Engineer: The target is a bacterial DUF5615 domain-containing protein: MRLLIDECLPQRVKFLFAEAGHDCQTVREAGLSGKENGELLAAADNKFDVLLTIDNNIRHQQSLAGRKIAILIIRPLSSDLEDIRPHVPEALRALRTIQPGQFVEVGIVP

The starting binder is a nanobody, numbered sequentially along its chain: QVQLQESGGGLVEAGGSLRLSCLGSGLTSSLYVTGWFRQAPGKEREFVASIYLVGGRTNYADSVKGRFTISRDNAKNTVYLQMSSLKPEDTAVYYCAGRTYDGAQVWGQGTQVTVSS

Predicted complex (target, then binder):
Amino acid sequence: MRLLIDECLPQRVKFLFAEAGHDCQTVREAGLSGKENGELLAAADNKFDVLLTIDNNIRHQQSLAGRKIAILIIRPLSSDLEDIRPHVPEALRALRTIQPGQFVEVGIVP
Amino acid sequence: QVQLQESGGGLVEAGGSLRLSCLGSGLTSSLYVTGWFRQAPGKEREFVASIYLVGGRTNYADSVKGRFTISRDNAKNTVYLQMSSLKPEDTAVYYCAGRTYDGAQVWGQGTQVTVSS
Repeated sequence: MRLLIDECLPQRVKFLFAEAGHDCQTVREAGLSGKENGELLAAADNKFDVLLTIDNNIRHQQSLAGRKIAILIIRPLSSDLEDIRPHVPEALRALRTIQPGQFVEVGIVP
Repeated sequence: QVQLQESGGGLVEAGGSLRLSCLGSGLTSSLYVTGWFRQAPGKEREFVASIYLVGGRTNYADSVKGRFTISRDNAKNTVYLQMSSLKPEDTAVYYCAGRTYDGAQVWGQGTQVTVSS
């Protein structure tokens, strides 16, 4: 899938998903830096299949009605790479079944 | 399907120690993370500690660091929470919870811990 890696994630996260065969760009690499969530989703729609993020607020702020991009939210205990890495197998499984316009959450129950 | 059952709760004096157990049954290898959460009366449930299946990395809430230790015995399908230097503020119902690779959340029924001053 074409994955857009949100700015809140460590840059090395894209490597973990690229090893599984996904086409990954960070928001910075895609030229989308500094956009708020609504603008980011509008610009990314039809160019990427999934936005990967740890921003839990996005599902409360945004609607995906009528959009093809999906959002995968990882809920790690911190933004450190080593707190994200253990969730990657669940995230990769979620990517196999994620549908256009869907919010999907992976991670520890708070 | 996985089920979790807590045990080991009780009444303990401040400064004391207690060990909670979380016994897993069913397909326990599907749990990639198991943790402890607690809820005091009138408060929201809060994270206490977690342990990952692969690599065994642990995480702790700041309020319990240095006093609580999470560990796992894979042969017994059991996760432990060793609580030391207990304070009245640690009084709560403690829940064992886990998350599977398929994204399911599993919760135990909880065990009461009461710390008297």

All structures and binding effects here are computed, and none is measured.

The first mutant combines N59K and R99T. The binder's Asn59, in CDR2, touches target Leu77. Its Arg99, in CDR3, salt-bridges Glu90, lies along Val106 to Ile108 and hydrogen-bonds to the Gly107 backbone. How is the bound state affected?

Analyst: It is predicted to be greatly destabilised, with no reliable pose. Threonine lacks arginine's reach and charge, a plausible cause, though Lys59 may contribute.

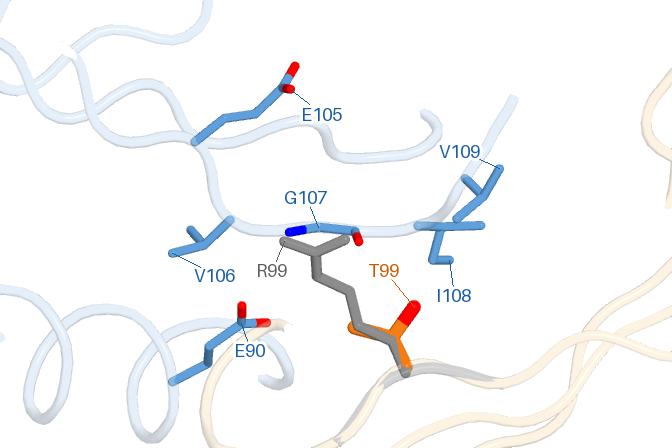
R99T is overlaid on the earlier pose near Glu90 and Gly107, with the old side chain gray, the new one orange and target residues blue. In every panel, a dashed line is a polar contact in that particular model; the description keeps to bonds found in a majority of the models.

Engineer: What's the likely effect of N59Q, R99S and D102N? Asp102, in CDR3, pairs with target Arg93.

Analyst: Likely a large loss in binding, with no dependable pose. Two salt bridges disappear together, so neither can be singled out.

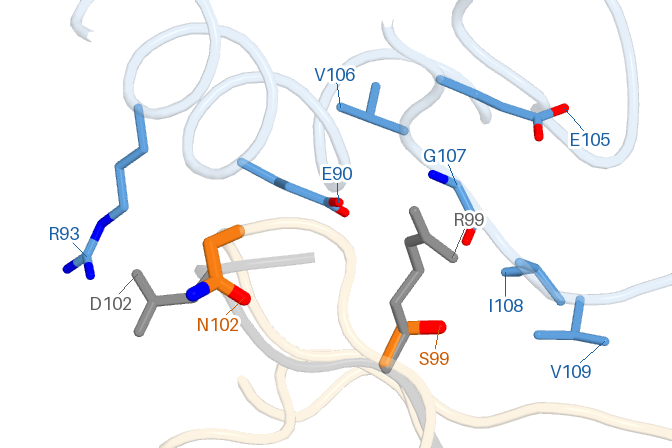
R99S and D102N are overlaid on the earlier pose near Glu90 and Arg93.

Engineer: Should T34S, A104D and Q105M be avoided? Thr34 in CDR1 and Ala104 in CDR3 make no steady contact, while Gln105 grazes target Val109.

Analyst: Together, yes: predicted binding drops sharply and the pose is uncertain. The contacts don't explain why.

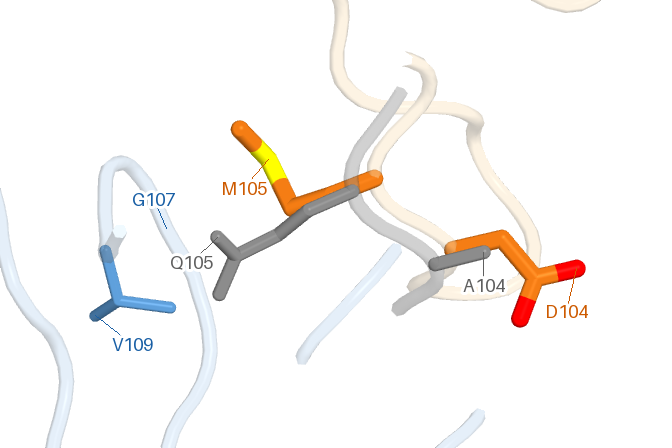
Q105M and A104D appear with target Gly107 and Val109.

Engineer: Take Y32W, V33I and Y52F. Tyr32 in CDR1 and Tyr52 in CDR2 both rest against target Pro86 and hydrogen-bond to His87. Tyr32 also bonds to Glu90, and Val33 touches Ile108. What happens to the bound state?

Analyst: It is strongly destabilised in the prediction, without a clear pose. Both tyrosine hydroxyls go, possibly leaving polar groups on the target helix unpartnered.

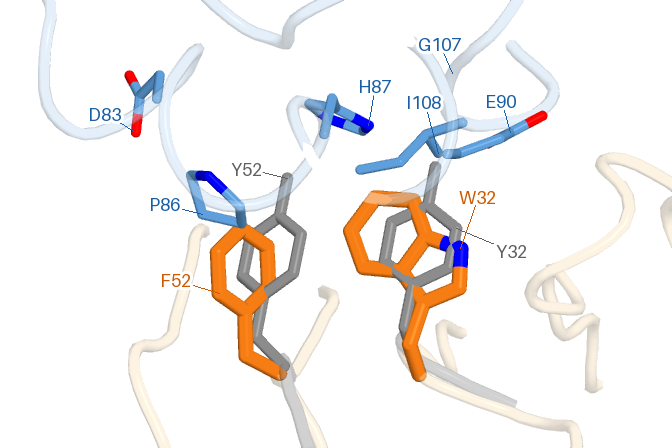
Y32W and Y52F are overlaid on the earlier pose near Pro86, His87 and Glu90.

Engineer: What would S50T, R57Q and Q105R likely do? In CDR2, Ser50 brushes target Leu77, while Arg57 lies against Glu82 and salt-bridges Asp83. Gln105 grazes Val109.

Analyst: Likely weaken binding greatly, and no convincing pose emerges. Glutamine cannot keep the salt bridge, but either other mutation could matter.

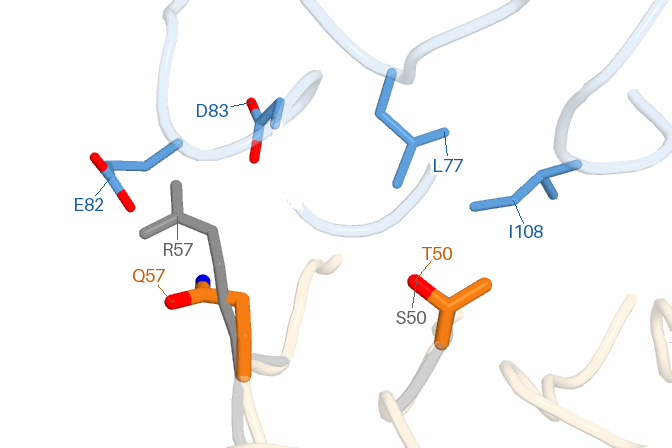
R57Q and S50T are overlaid on the earlier pose near Leu77, Glu82 and Asp83.

Engineer: Should I avoid Y52F, Y101H and G103P? Tyr52 bonds to target His87. In CDR3, Tyr101 sits against Pro89 and Arg93, and Gly103 skims Glu90.

Analyst: As a set, yes: predicted binding falls steeply, with no settled pose. Position 52 again loses its hydroxyl, and proline may distort CDR3.

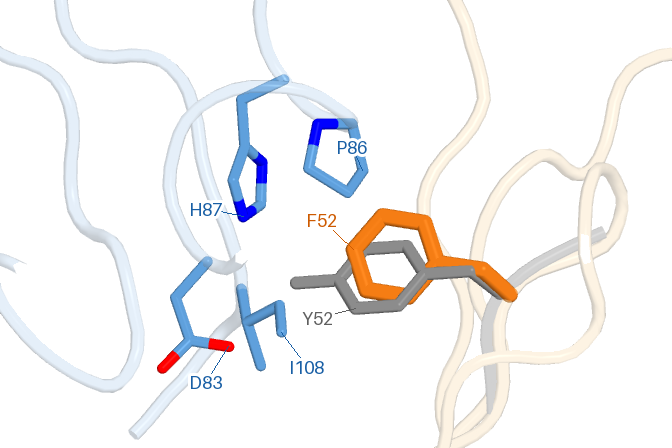
Y52F is overlaid on the earlier pose near Pro86 and His87.

Engineer: How do S50R, N59T and R99Y affect the bound state? Ser50 and Asn59 border target Leu77, and Arg99 pairs with Glu90.

Analyst: The modelled complex is heavily destabilised and its pose unresolved. Tyrosine cannot supply Arg99's charge, and Arg50 may sit poorly beside a leucine.

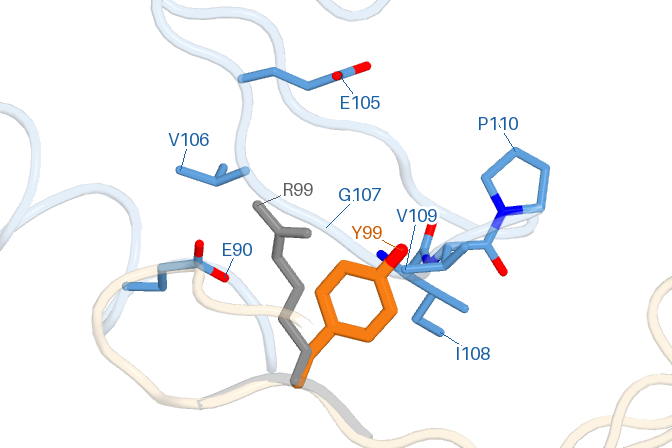
R99Y is overlaid on the earlier pose near Glu90 and Val106 to Ile108.

Engineer: What's the likely effect of S50L alone? Ser50 only brushes target Leu77.

Analyst: Likely a gain in binding, making this the running best. Leu50 nestles against Leu77, although the binder's framework Phe47 loses that contact. A larger nonpolar side chain probably covers this hydrophobic spot better.

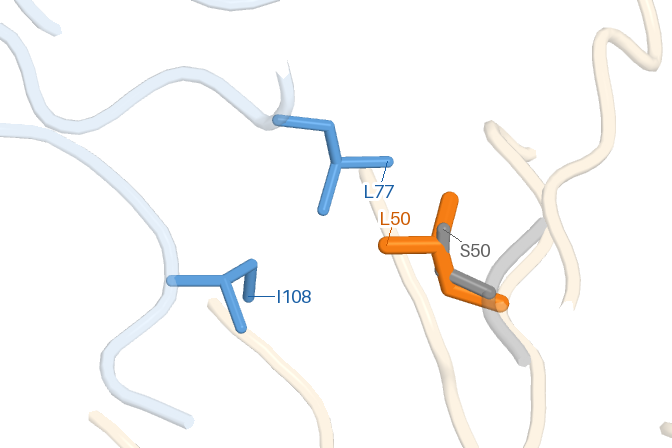
S50L appears with target Leu77 and Ile108.

Engineer: With Leu50 kept, should Y32F be avoided? Tyr32 touches target Pro86 and bonds to His87 and Glu90.

Analyst: Yes, predicted binding drops steeply and no reliable pose remains. Only the hydroxyl is removed, which strongly suggests that its hydrogen bonds matter.

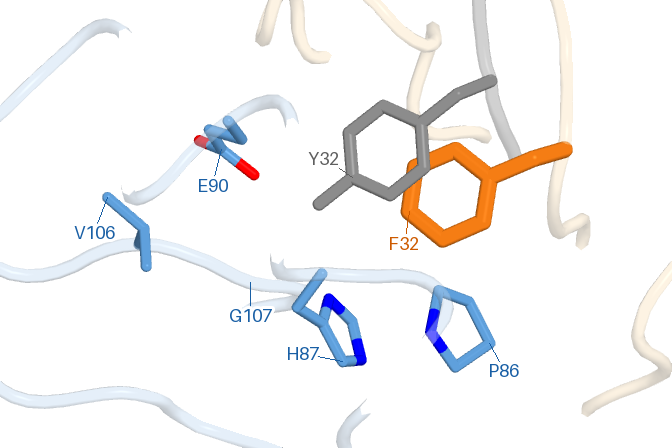
Y32F appears with target Pro86, His87 and Glu90.

Engineer: How does the bound state respond to Y52D, D102E and Q105Y? Tyr52 engages target Pro86 and His87, Asp102 pairs with Arg93, and Gln105 now grazes Ile108.

Analyst: It is predicted to be far less stable, with no trustworthy pose. Asp52 gives up the ring and brings negative charge near an acidic surface, which may contribute.

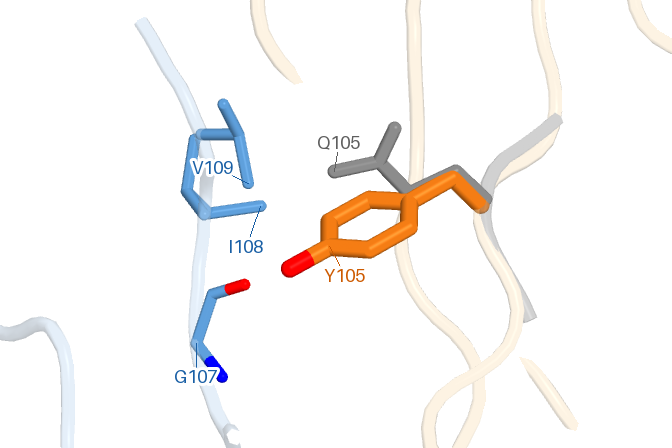
Q105Y is overlaid on the earlier pose near Gly107, Ile108 and Val109.

Engineer: What's the likely result of Y32H, L50Y and R99K? Tyr32 bonds to target His87 and Glu90, Leu50 contacts Leu77, and Arg99 salt-bridges Glu90.

Analyst: Likely a large loss in binding, and the pose is unclear. Lysine keeps the charge, but histidine may not reach Tyr32's partners and Tyr50 could crowd the site.

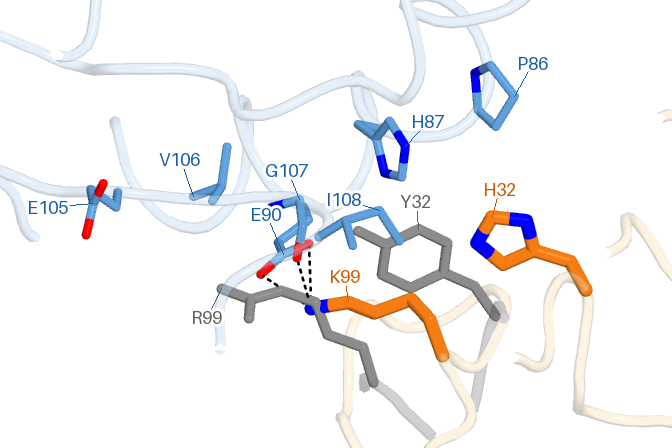
R99K and Y32H appear with target His87, Glu90 and Gly107.

Engineer: Are L50S, V54S and Q105M worth avoiding? Leu50 contacts target Leu77, Val54 in CDR2 has no steady partner, and Gln105 grazes Ile108.

Analyst: Together, yes: expected binding plunges, with no clear pose. The starting design holds a pose with Ser50, so the other mutations probably contribute.

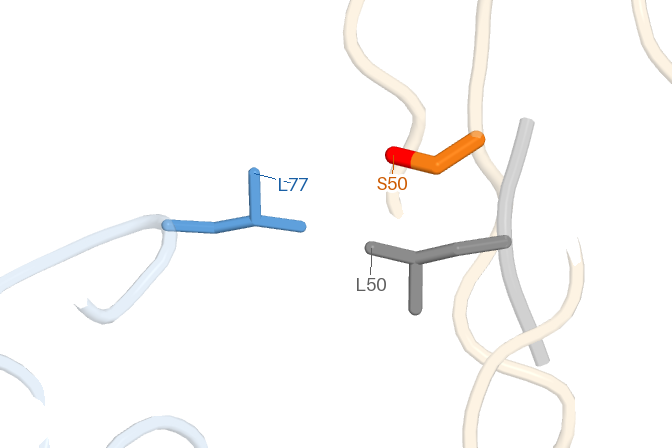
L50S appears with target Leu77.

Engineer: How would you characterise the bound state with T100S and Y101L? In CDR3, Thr100 skims target Glu90, and Tyr101 rests on Pro89 and Arg93.

Analyst: It is predicted to be stabilised, so both join the running best. Ser100 still skims Glu90, while Leu101 contacts Pro89, Glu90 and Arg93. Framework Phe37 gains Ile108, Phe47 regains Leu77 and Asn59 bonds to Asp83, though Tyr32 leaves Pro86. Leucine may fit the helix more snugly, but neither mutation is isolated.

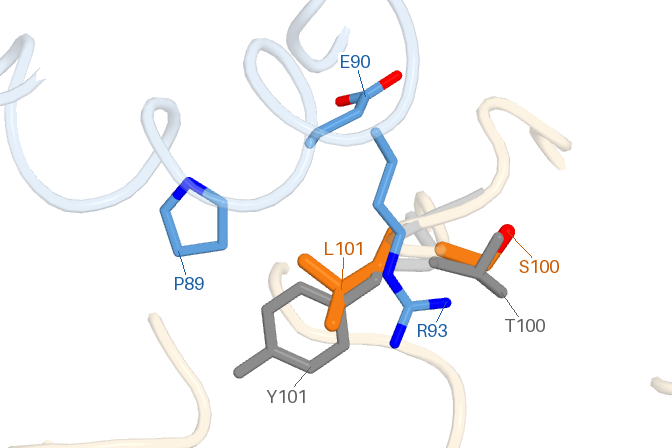
Y101L and T100S appear with target Pro89, Glu90 and Arg93.

Engineer: What's the likely effect of R57Y? Arg57 touches target Glu82 and salt-bridges Asp83.

Analyst: Likely no real change in binding, so Arg57 stays. Tyr57 lies against both acidic residues, and that packing may offset the lost salt bridge.

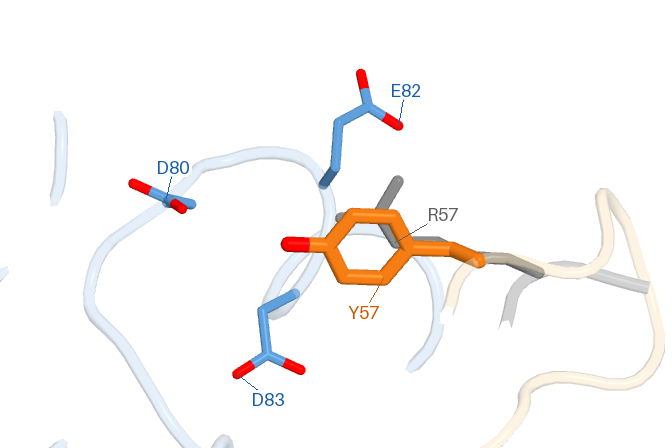
R57Y appears with target Asp80, Glu82 and Asp83.

Engineer: Should G35F, N59S and S100R be avoided? Gly35, beside Thr34 in CDR1, grazes target Ile108. Asn59 touches Leu77 and bonds to Asp83, and Ser100 skims Glu90.

Analyst: No, they boost predicted binding, and all enter the running best. Phe35 packs against Ile108, as Phe47 and Leu50 now do, and Arg99 gains Val109. Ser59 and Arg100 make only glancing contacts. Val33 leaves Ile108, Arg99 leaves Gly107, and Asp102 loses its salt bridge. Better burial of Ile108 is a plausible reason, though the three mutations can't be separated.

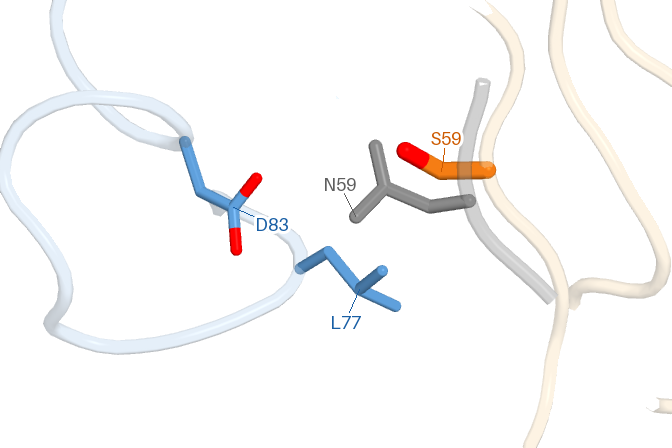
N59S appears with target Leu77 and Asp83.

Engineer: What do Y32S, L50N and D102T do to the bound state? Tyr32 bonds to target His87 and Glu90, Leu50 contacts Ile108, and Asp102 just brushes Arg93.

Analyst: They severely destabilise it in the prediction, leaving no dependable pose. Serine's hydroxyl probably falls short, and Asn50 puts a polar group beside a hydrophobic residue.

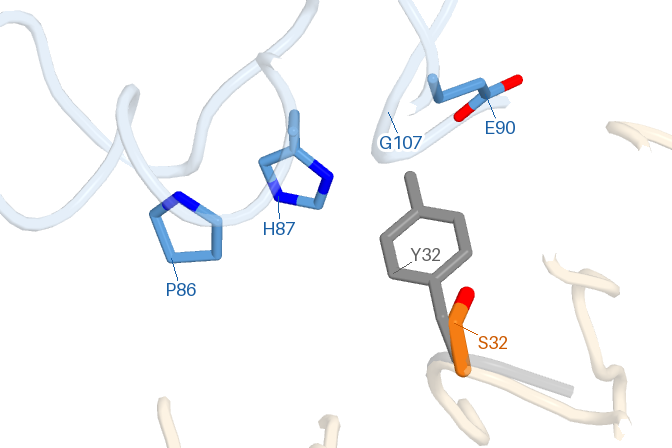
Y32S is overlaid on the earlier pose near His87 and Glu90.

Engineer: What's the likely effect of Y32T and F35I? Tyr32 bonds to target His87 and Glu90, and Phe35 lies against Ile108.

Analyst: Likely a large loss in binding. Ile35 still contacts Ile108, but Thr32 has no steady partner. That points to position 32, although the smaller Ile35 may also cost something.

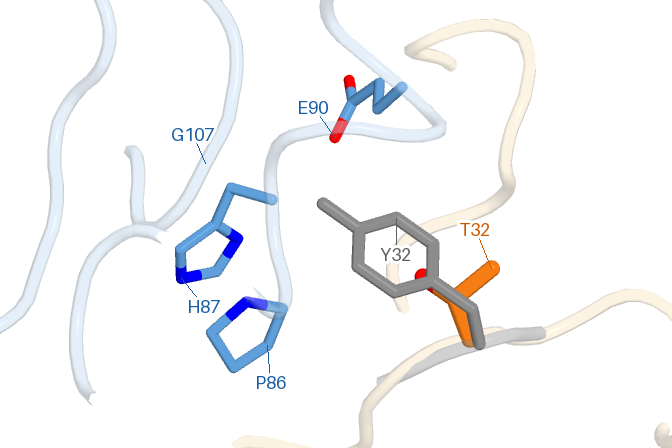
Y32T appears with target His87 and Glu90.

Engineer: Which design is best overall?

Analyst: The one carrying G35F, S50L, N59S, T100R and Y101L, predicted to bind far better than the start, with a well-defined interface: QVQLQESGGGLVEAGGSLRLSCLGSGLTSSLYVTFWFRQAPGKEREFVALIYLVGGRTSYADSVKGRFTISRDNAKNTVYLQMSSLKPEDTAVYYCAGRRLDGAQVWGQGTQVTVSS

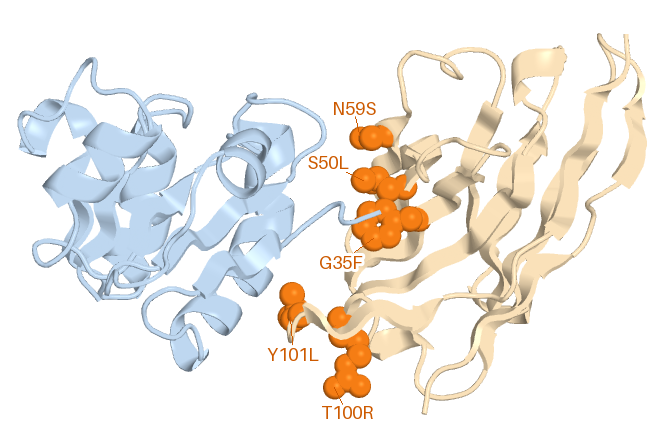
The whole final complex shows the target in pale blue, the binder in pale orange and side chains that differ from the start as orange spheres.

Engineer: What does this target want from a binder?

Analyst: The predictions favor polar anchors on its helix and hydrophobic cover over its C-terminal tail. The binder's Tyr32 needs both reach and a hydroxyl to engage His87 and Glu90. Tyr52, at Pro86 and His87, and Arg99, paired with Glu90, also look worth keeping, although neither is changed alone.

Nonpolar side chains at binder positions 35, 37, 47 and 50 suit target Ile108, with Phe47 also covering Leu77, and Phe37 and framework Trp107 meeting Pro110. Leucine at binder position 101 suits Pro89, while position 57 accepts arginine or tyrosine beside Asp83.

The predictions argue against replacing Tyr32, even with phenylalanine, and more tentatively against losing Tyr52 or Arg99 or making position 50 polar.